Student: The target is a DUF6970 domain-containing protein from Xanthomonadales.

Target sequence: MKAATIALALLATLATSGAACATKVQATAPWLDQLVARFQAEAVANPPRRILRYRYRGQTVYYVPPSCCDQPGILYDEAGTQVCEPDGGISGRGDGRCTDFHEQRSAESLIWSDSRSR

Starting nanobody, numbered sequentially along its chain: EVQLVESGGGLVQPGGSLRLSCAASGFSFYGFGNIGWVRRAPGKGEELVARINTLSGTTSYADSVKGRFTISADISKNTAYLQMNSLRVEDTAVYYCASIGYDLRQGKPYPRYWGQGTLVTVSS

A model of the two together, with the target as the first chain:
């Protein structure tokens, strides 16, 4: 028996996919949802926070640009582990571990931006 | 400035328990991603004993401590914890809290920021 229970599993998967294509994609991983929630719980940054996805060194990475006041930019791998600070900080040059990021990144996609102004 | 401050070390008998704490300031734990505990024993190098991704909750442990140590984080308090149970004499070390990054070029984890360390002594 092919087990009609497979159809019930398919119904669950269909319920998760259908409406998302017309709006922003739901966060692609639980750690991204947590990061967004933390940014939304803080006062809006200057400039407002964004999360962008790129290809870099054969991997998918997520970039959070620096905020004001010498804060660093942060680059995360697909698991939500920081891989470097590509820019920002007091020097403006990050932590020196991915100095080629802005030259070598590709396939930019906006994942989330804080829509609050000020 | 980023600052990590450990506490909870001390003297304990074999088989006993301790709970270490690591409080962060100057940068939020979720901005770090991974927090870990590194220990240094006399005559030995550094060992990453436990790590937690503060965004995903994923954990990993050194084989030497699996089943005995548990890492956790309370993001609202900017604090990570290491629960150490069934302590052994060989667990005697200075324990450091560290922000743990991943170096894509080298394919290895690396410590980014360090605390001052807290001494754990296990002896009868």
């Amino acid at each position: 028996m092919k087990a009609a229970t497979i159809a019930l599993a398919l119904l669950a998967t269909l319920a998760t996919s259908g409406a998302a294509c017309a709006t922003k994609v739901q966060a692609t991983a639980p750690w991204l949802d947590q990061l967004v929630a933390r940014f939304q719980a803080e006062a809006v940054a200057n400039p407002p926070r964004r999360i962008l996805r790129y290809r870099y060194r054969g991997q998918t990475v997520y970039y959070v640009p620096p905020s004001c006041c010498d804060q660093p930019g942060i680059l995360y791998d697909e698991a939500g582990t920081q891989v470097c600070e590509p820019d920002g900080g007091i020097s403006g040059r990050g932590d020196g571990r991915c100095t080629d990021f802005h030259e070598q990144r590709s396939a930019e996609s906006l994942i989330w931006s804080d829509s609050r102004s000020r | 400035e980023v600052q990590l401050v450990e506490s909870g070390g001390g003297l304990v008998q074999p088989g006993g328990s301790l709970r270490l704490s690591c409080a962060a300031s100057g940068f939020s734990f979720y901005g770090f991603g991974n927090i870990g505990w590194v220990r240094r024993a006399p005559g030995k190098g550094e060992e990453l004993v436990a790590r937690i991704n503060t965004l995903s909750g994923t954990t990993s442990y050194a084989d030497s401590v699996k089943g005995r140590f548990t890492i956790s984080a309370d993001i609202s308090k900017n604090t990570a914890y290491l629960q150490m149970n069934s302590l052994r004499v060989e667990d005697t070390a200075v324990y450091y809290c560290a922000s743990i990054g991943y170096d894509l070029r080298q394919g290895k984890p690396y410590p980014r920021y360090w605390g001052q360390g807290t001494l754990v002594t296990v002896s009868s």

Tutor: All structures and outcomes here are computed predictions, with nothing measured in a lab.

Student: How would you characterise the binding outcome of R112D in the binder?

Tutor: Predicted binding is greatly impaired, so the starting design remains our reference, the best so far. R112, in CDR3, lies against target E85 and forms a salt bridge with it. With aspartate, no reliable bound arrangement emerges, plausibly because attraction gives way to repulsion between two acids.

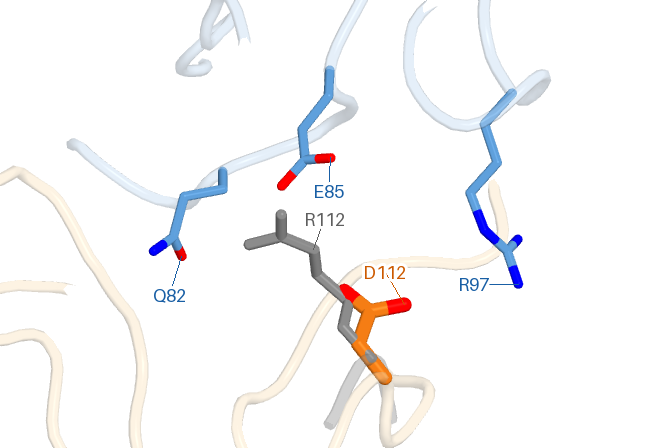
R112D is overlaid on the reference pose near target Q82, E85 and R97, with the old side chain gray, the new one orange and target residues blue. Here and below, any dashes link polar atoms that lie close in one sampled model; a bond that most other predictions lack is treated as absent in the text.

Student: Does Y110V reduce how well the binder holds the target?

Tutor: Yes, the predicted hold is much weaker. The CDR3 tyrosine rests against target R97, while the valine design cannot be placed with confidence. An aromatic ring offers arginine a broad face that a short, branched side chain probably cannot replace.

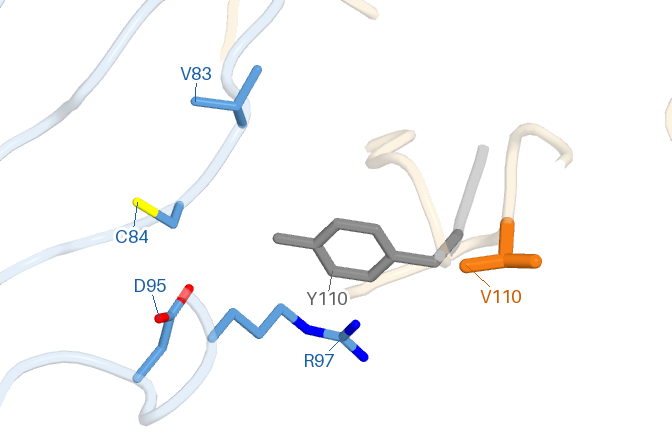
Y110V is overlaid on the reference pose beside target V83, D95 and R97.

Student: L104F: keep or toss?

Tutor: Toss; predicted binding worsens sharply. L104 in CDR3 makes hydrophobic contact with target Y56 and V83. Phenylalanine is also hydrophobic, yet leaves the pose uncertain, which suggests that shape matters here too.

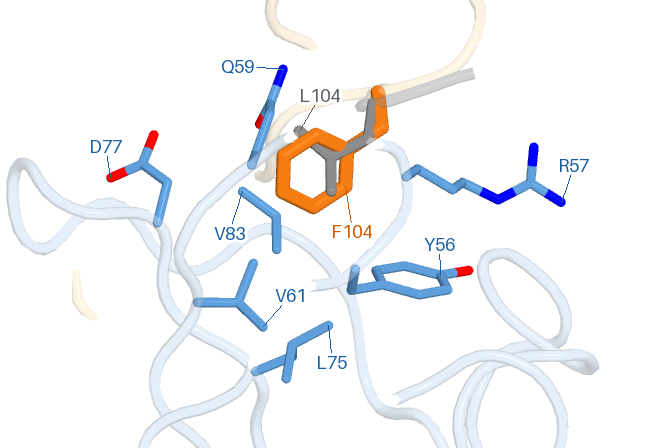
L104F is shown among target Y56, R57, Q59, V61 and V83.

Student: What is the binding outcome of Y102R?

Tutor: Predicted binding improves, and this design becomes the reference. This CDR3 position keeps its backbone hydrogen bond to the backbone of target Q82, while arginine adds a salt bridge to target D77 and contact with T81. The new charge pair is the likely benefit. Elsewhere, binder Y110 gains a hydrogen bond to the backbone of target V83, and binder R112 loses its packing against target E85.

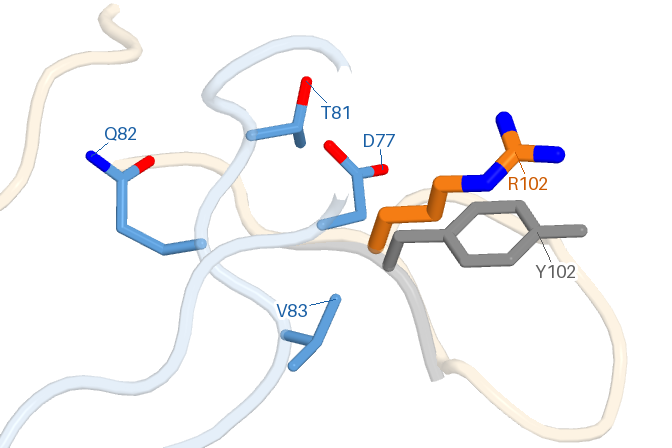
Y102R is shown with target D77, T81, Q82 and V83.

Student: Does N53D loosen the hold?

Tutor: Yes, the modelled hold is far weaker. N53 in CDR2 hydrogen-bonds to the backbone of target G80, and the aspartate design has no dependable pose. Aspartate lacks asparagine's hydrogen-bond donor, so it may remove a link this reference relies on.

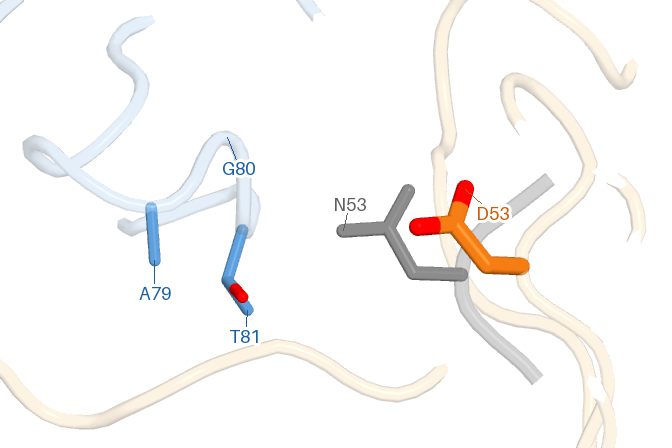
N53D is shown beside target A79, G80 and T81.

Student: Keep or toss L104Q?

Tutor: Toss; expected binding is much worse. In this reference, the leucine nestles among target Y56, R57, Q59 and V83. Glutamine gives no convincing complex, perhaps because its polar amide is costly to bury there.

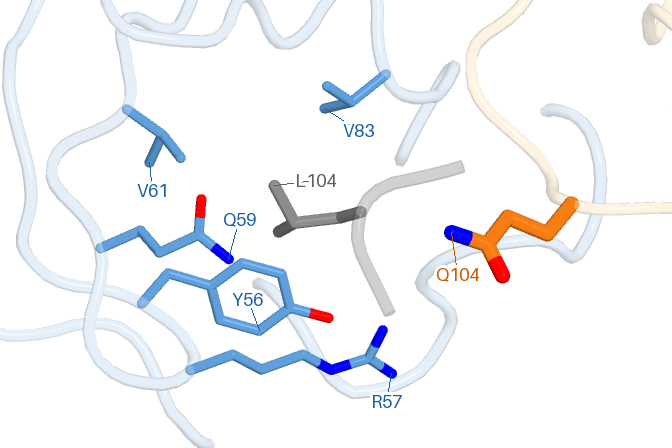
L104Q is overlaid on the reference pose among target Y56, R57, Q59 and V83.

Student: Characterise the effect of N34Y.

Tutor: Predicted binding is severely impaired. N34 in CDR1 only grazes target T81, whereas tyrosine presses against it. The contacts do not explain the loss.

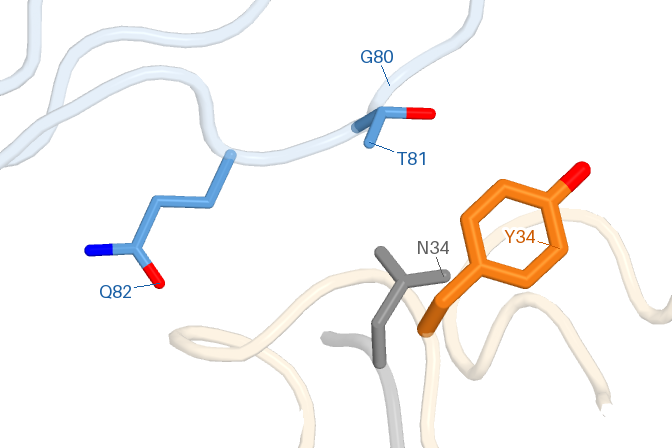
N34Y is shown with target G80, T81 and Q82.

Student: Does Y30W reduce the hold?

Tutor: No, the predicted hold is about the same, so the reference keeps Y30. This CDR1 tyrosine leans on target R38. Tryptophan also reaches target L35, F39 and E42, hydrogen-bonding to the last, while binder R112 gains packing against target E85 and a salt bridge to D95. Extra contacts need not make a better design.

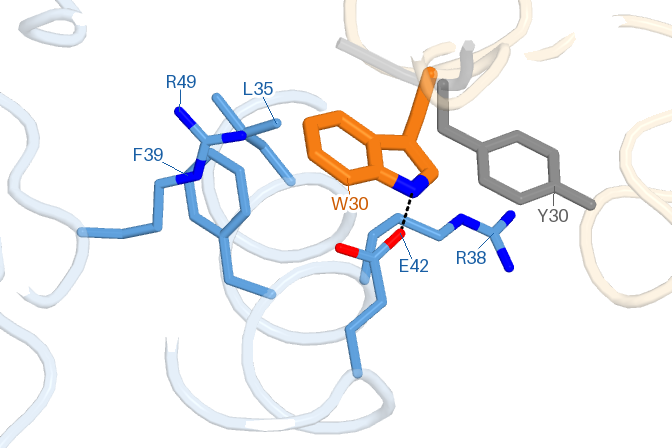
Y30W is shown with target L35, R38, F39 and E42.

Student: Is L55D one to keep or toss?

Tutor: Toss; computed binding falls steeply. L55 in CDR2 sits against target W31, L35 and R38 on a helix and Y76 on a strand. Aspartate leaves the binder without a clear placement, probably because this largely hydrophobic patch cannot compensate for stripping water from a charge.

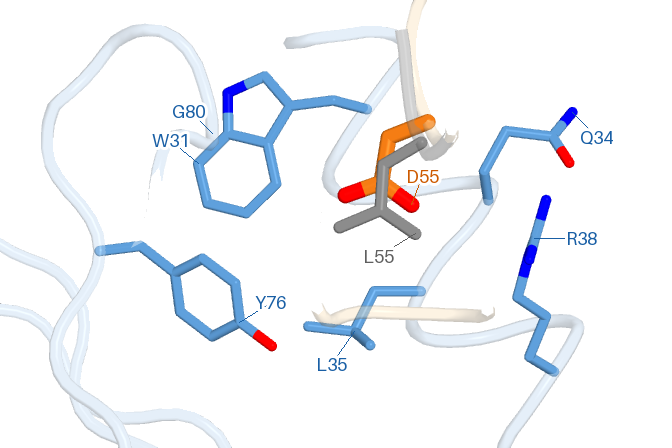
L55D is overlaid on the reference pose near target W31, L35, R38 and Y76.

Student: How does binding fare with L104T?

Tutor: It is predicted to be greatly impaired. No trustworthy pose replaces leucine's fit against target Y56, R57, Q59 and V83. Threonine is shorter and more polar. Taken with phenylalanine and glutamine, it suggests that the site needs both leucine's shape and its nonpolar character.

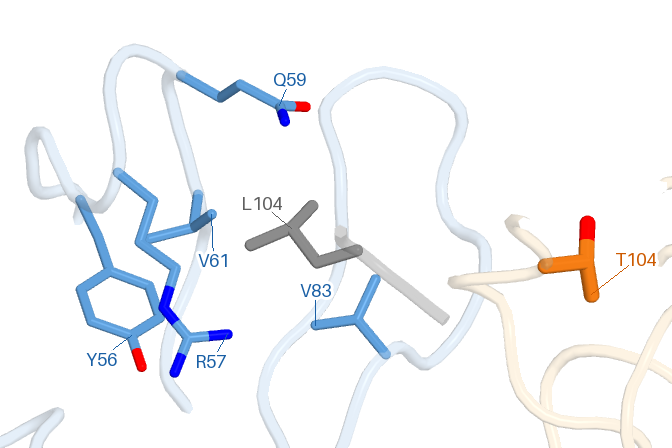
L104T is overlaid on the reference pose among target Y56, R57, Q59 and V83.

Student: Does R102E weaken the hold?

Tutor: Yes, the expected hold is far weaker. Arginine pairs with target D77 and contacts T81 and Q82, while the glutamate design has no reliable pose. Charge facing D77 would explain the order at this position: positive arginine, then neutral tyrosine, then negative glutamate.

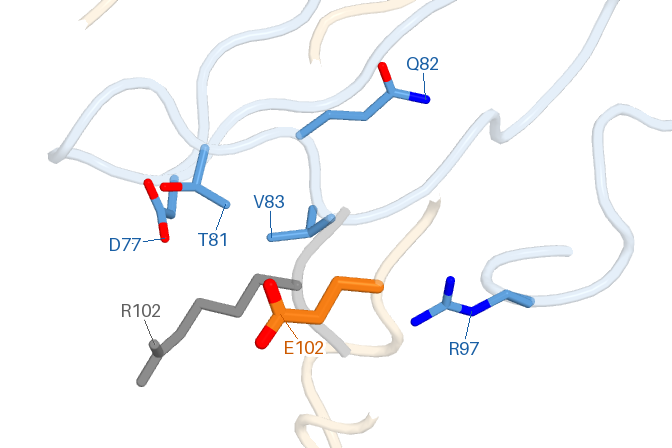
R102E is shown with target D77, T81, Q82 and R97.

Student: D103K: keep or toss?

Tutor: Toss; predicted binding is much worse. D103 in CDR3 forms a salt bridge with target R97. With lysine the complex becomes uncertain, presumably because two positive charges would now meet.

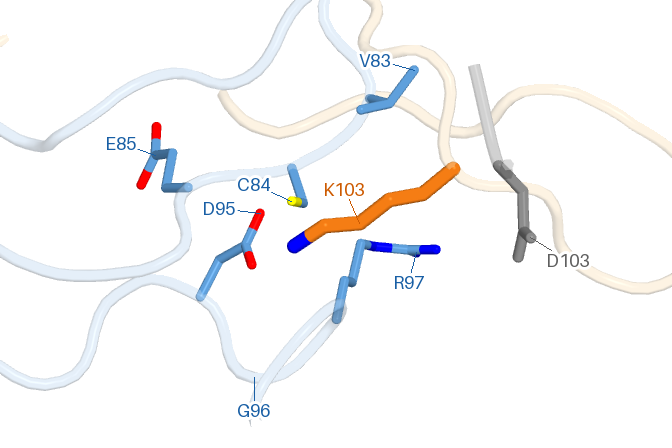
D103K is overlaid on the reference pose near target E85, D95 and R97.

Student: Characterise the outcome of G31L.

Tutor: Predicted binding improves, so G31L joins Y102R in the reference. The CDR1 glycine makes a backbone hydrogen bond to target Q82. With leucine, the backbone bonds to target Y76 instead, and the side chain settles against target F39 and I74. Covering that hydrophobic surface probably helps. Binder R112 also gains a salt bridge to target D95, and binder Y113 meets target E85.

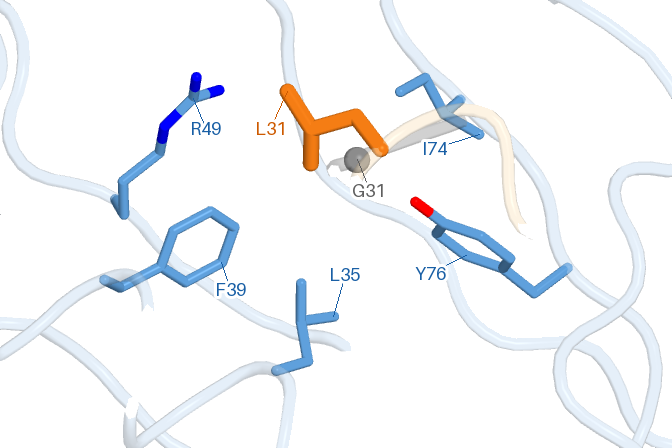
G31L is shown with target L35, F39, I74 and Y76.

Student: Does G101H reduce the hold?

Tutor: No, the modelled hold becomes firmer, and the reference takes on this mutation too. The CDR3 glycine only brushes target T81 and Q82, whereas histidine lies against target Q82, V83 and E85. Filling that space seems to outweigh losing the salt bridge between binder R112 and target D95.

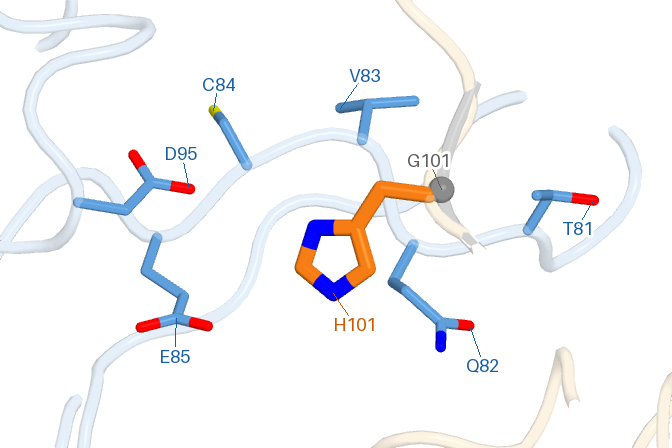
G101H is shown with target T81, Q82, V83 and E85.

Student: Keep or toss G33Q?

Tutor: Toss; predicted binding worsens greatly. G33 in CDR1 has little contact with target Q82. Glutamine gains a backbone hydrogen bond there and packing against target Y76, and binder R112 regains its bridge to target D95. However, binder N53 loses its bond to target G80, and binder L55 and R102 lose packing against target W31 and D77, respectively. Making room for glutamine may displace the neighbouring loops.

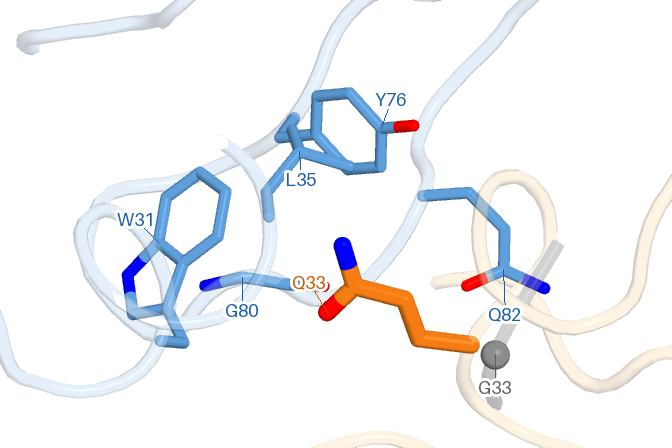
G33Q is shown with target W31, Y76, G80 and Q82.

Student: What is the outcome of N53D on the current reference?

Tutor: Predicted binding is essentially unchanged, and the reference keeps N53. The hydrogen bond to the backbone of target G80 disappears, and aspartate finds no lasting contact. The same mutation is very costly without G31L and G101H, so together they may anchor the binder well enough to spare that bond.

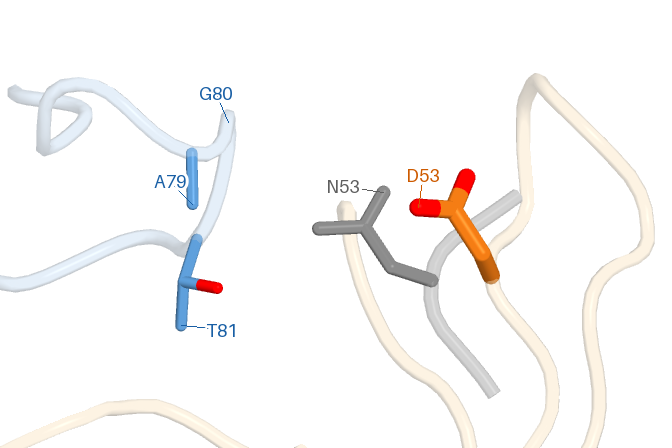
N53D is shown beside target A79, G80 and T81.

Student: Does H101A loosen the hold?

Tutor: Yes, the predicted hold is reduced, so histidine stays. Alanine still touches target Q82 but no longer reaches V83 or E85. Binder R112 picks up a hydrogen bond to target Q82, packing against E85 and a salt bridge to D95, apparently without compensating. As with glycine, the residue is probably too small.

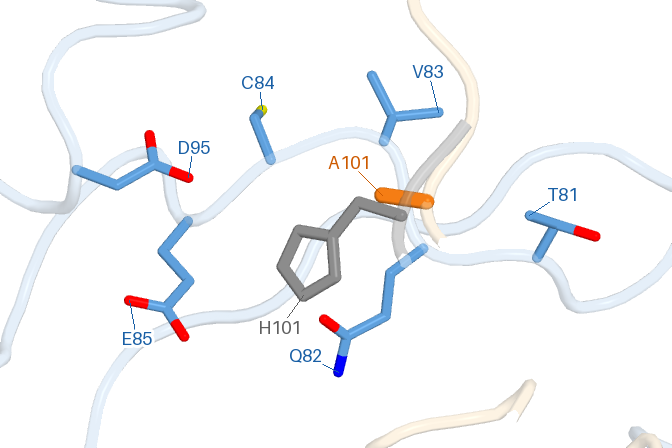
H101A is shown with target Q82, V83, E85 and D95.

Student: Which design is best overall?

Tutor: The one carrying G31L, G101H and Y102R. It has a confidently modelled interface and is predicted to bind far better than the start.

Its sequence: EVQLVESGGGLVQPGGSLRLSCAASGFSFYLFGNIGWVRRAPGKGEELVARINTLSGTTSYADSVKGRFTISADISKNTAYLQMNSLRVEDTAVYYCASIHRDLRQGKPYPRYWGQGTLVTVSS

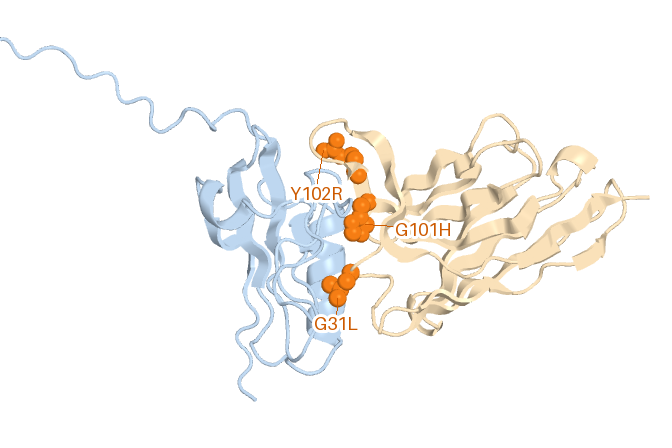
The whole final complex is shown with the target pale blue, the binder pale orange and the side chains from G31L, G101H and Y102R as orange spheres.

Student: What does this target want from a binder?

Tutor: The predictions favor a CDR3 with matching charges: binder R102 facing target D77, D103 facing target R97, and R112 facing target E85. Around those pairs, they favor leucine at binder position 104 against target Y56 and V83, tyrosine at 110 against target R97, and a side chain with histidine's reach at 101, spanning target Q82, V83 and E85.

In the other loops, they favor hydrophobic cover, with binder L31 against target F39 and I74, and binder L55 against target W31, L35 and Y76. Binder position 30 accepts either tyrosine or tryptophan. Asparagine is the safer choice at 53, though its importance depends on the rest of the interface.

On the binder, the predictions argue against reversing any of those paired charges, putting an acid at 55, shrinking 101 or 110, or trading L104 for an aromatic or polar residue. They also disfavor the larger side chains tried at 33 and 34, even though these add local contact.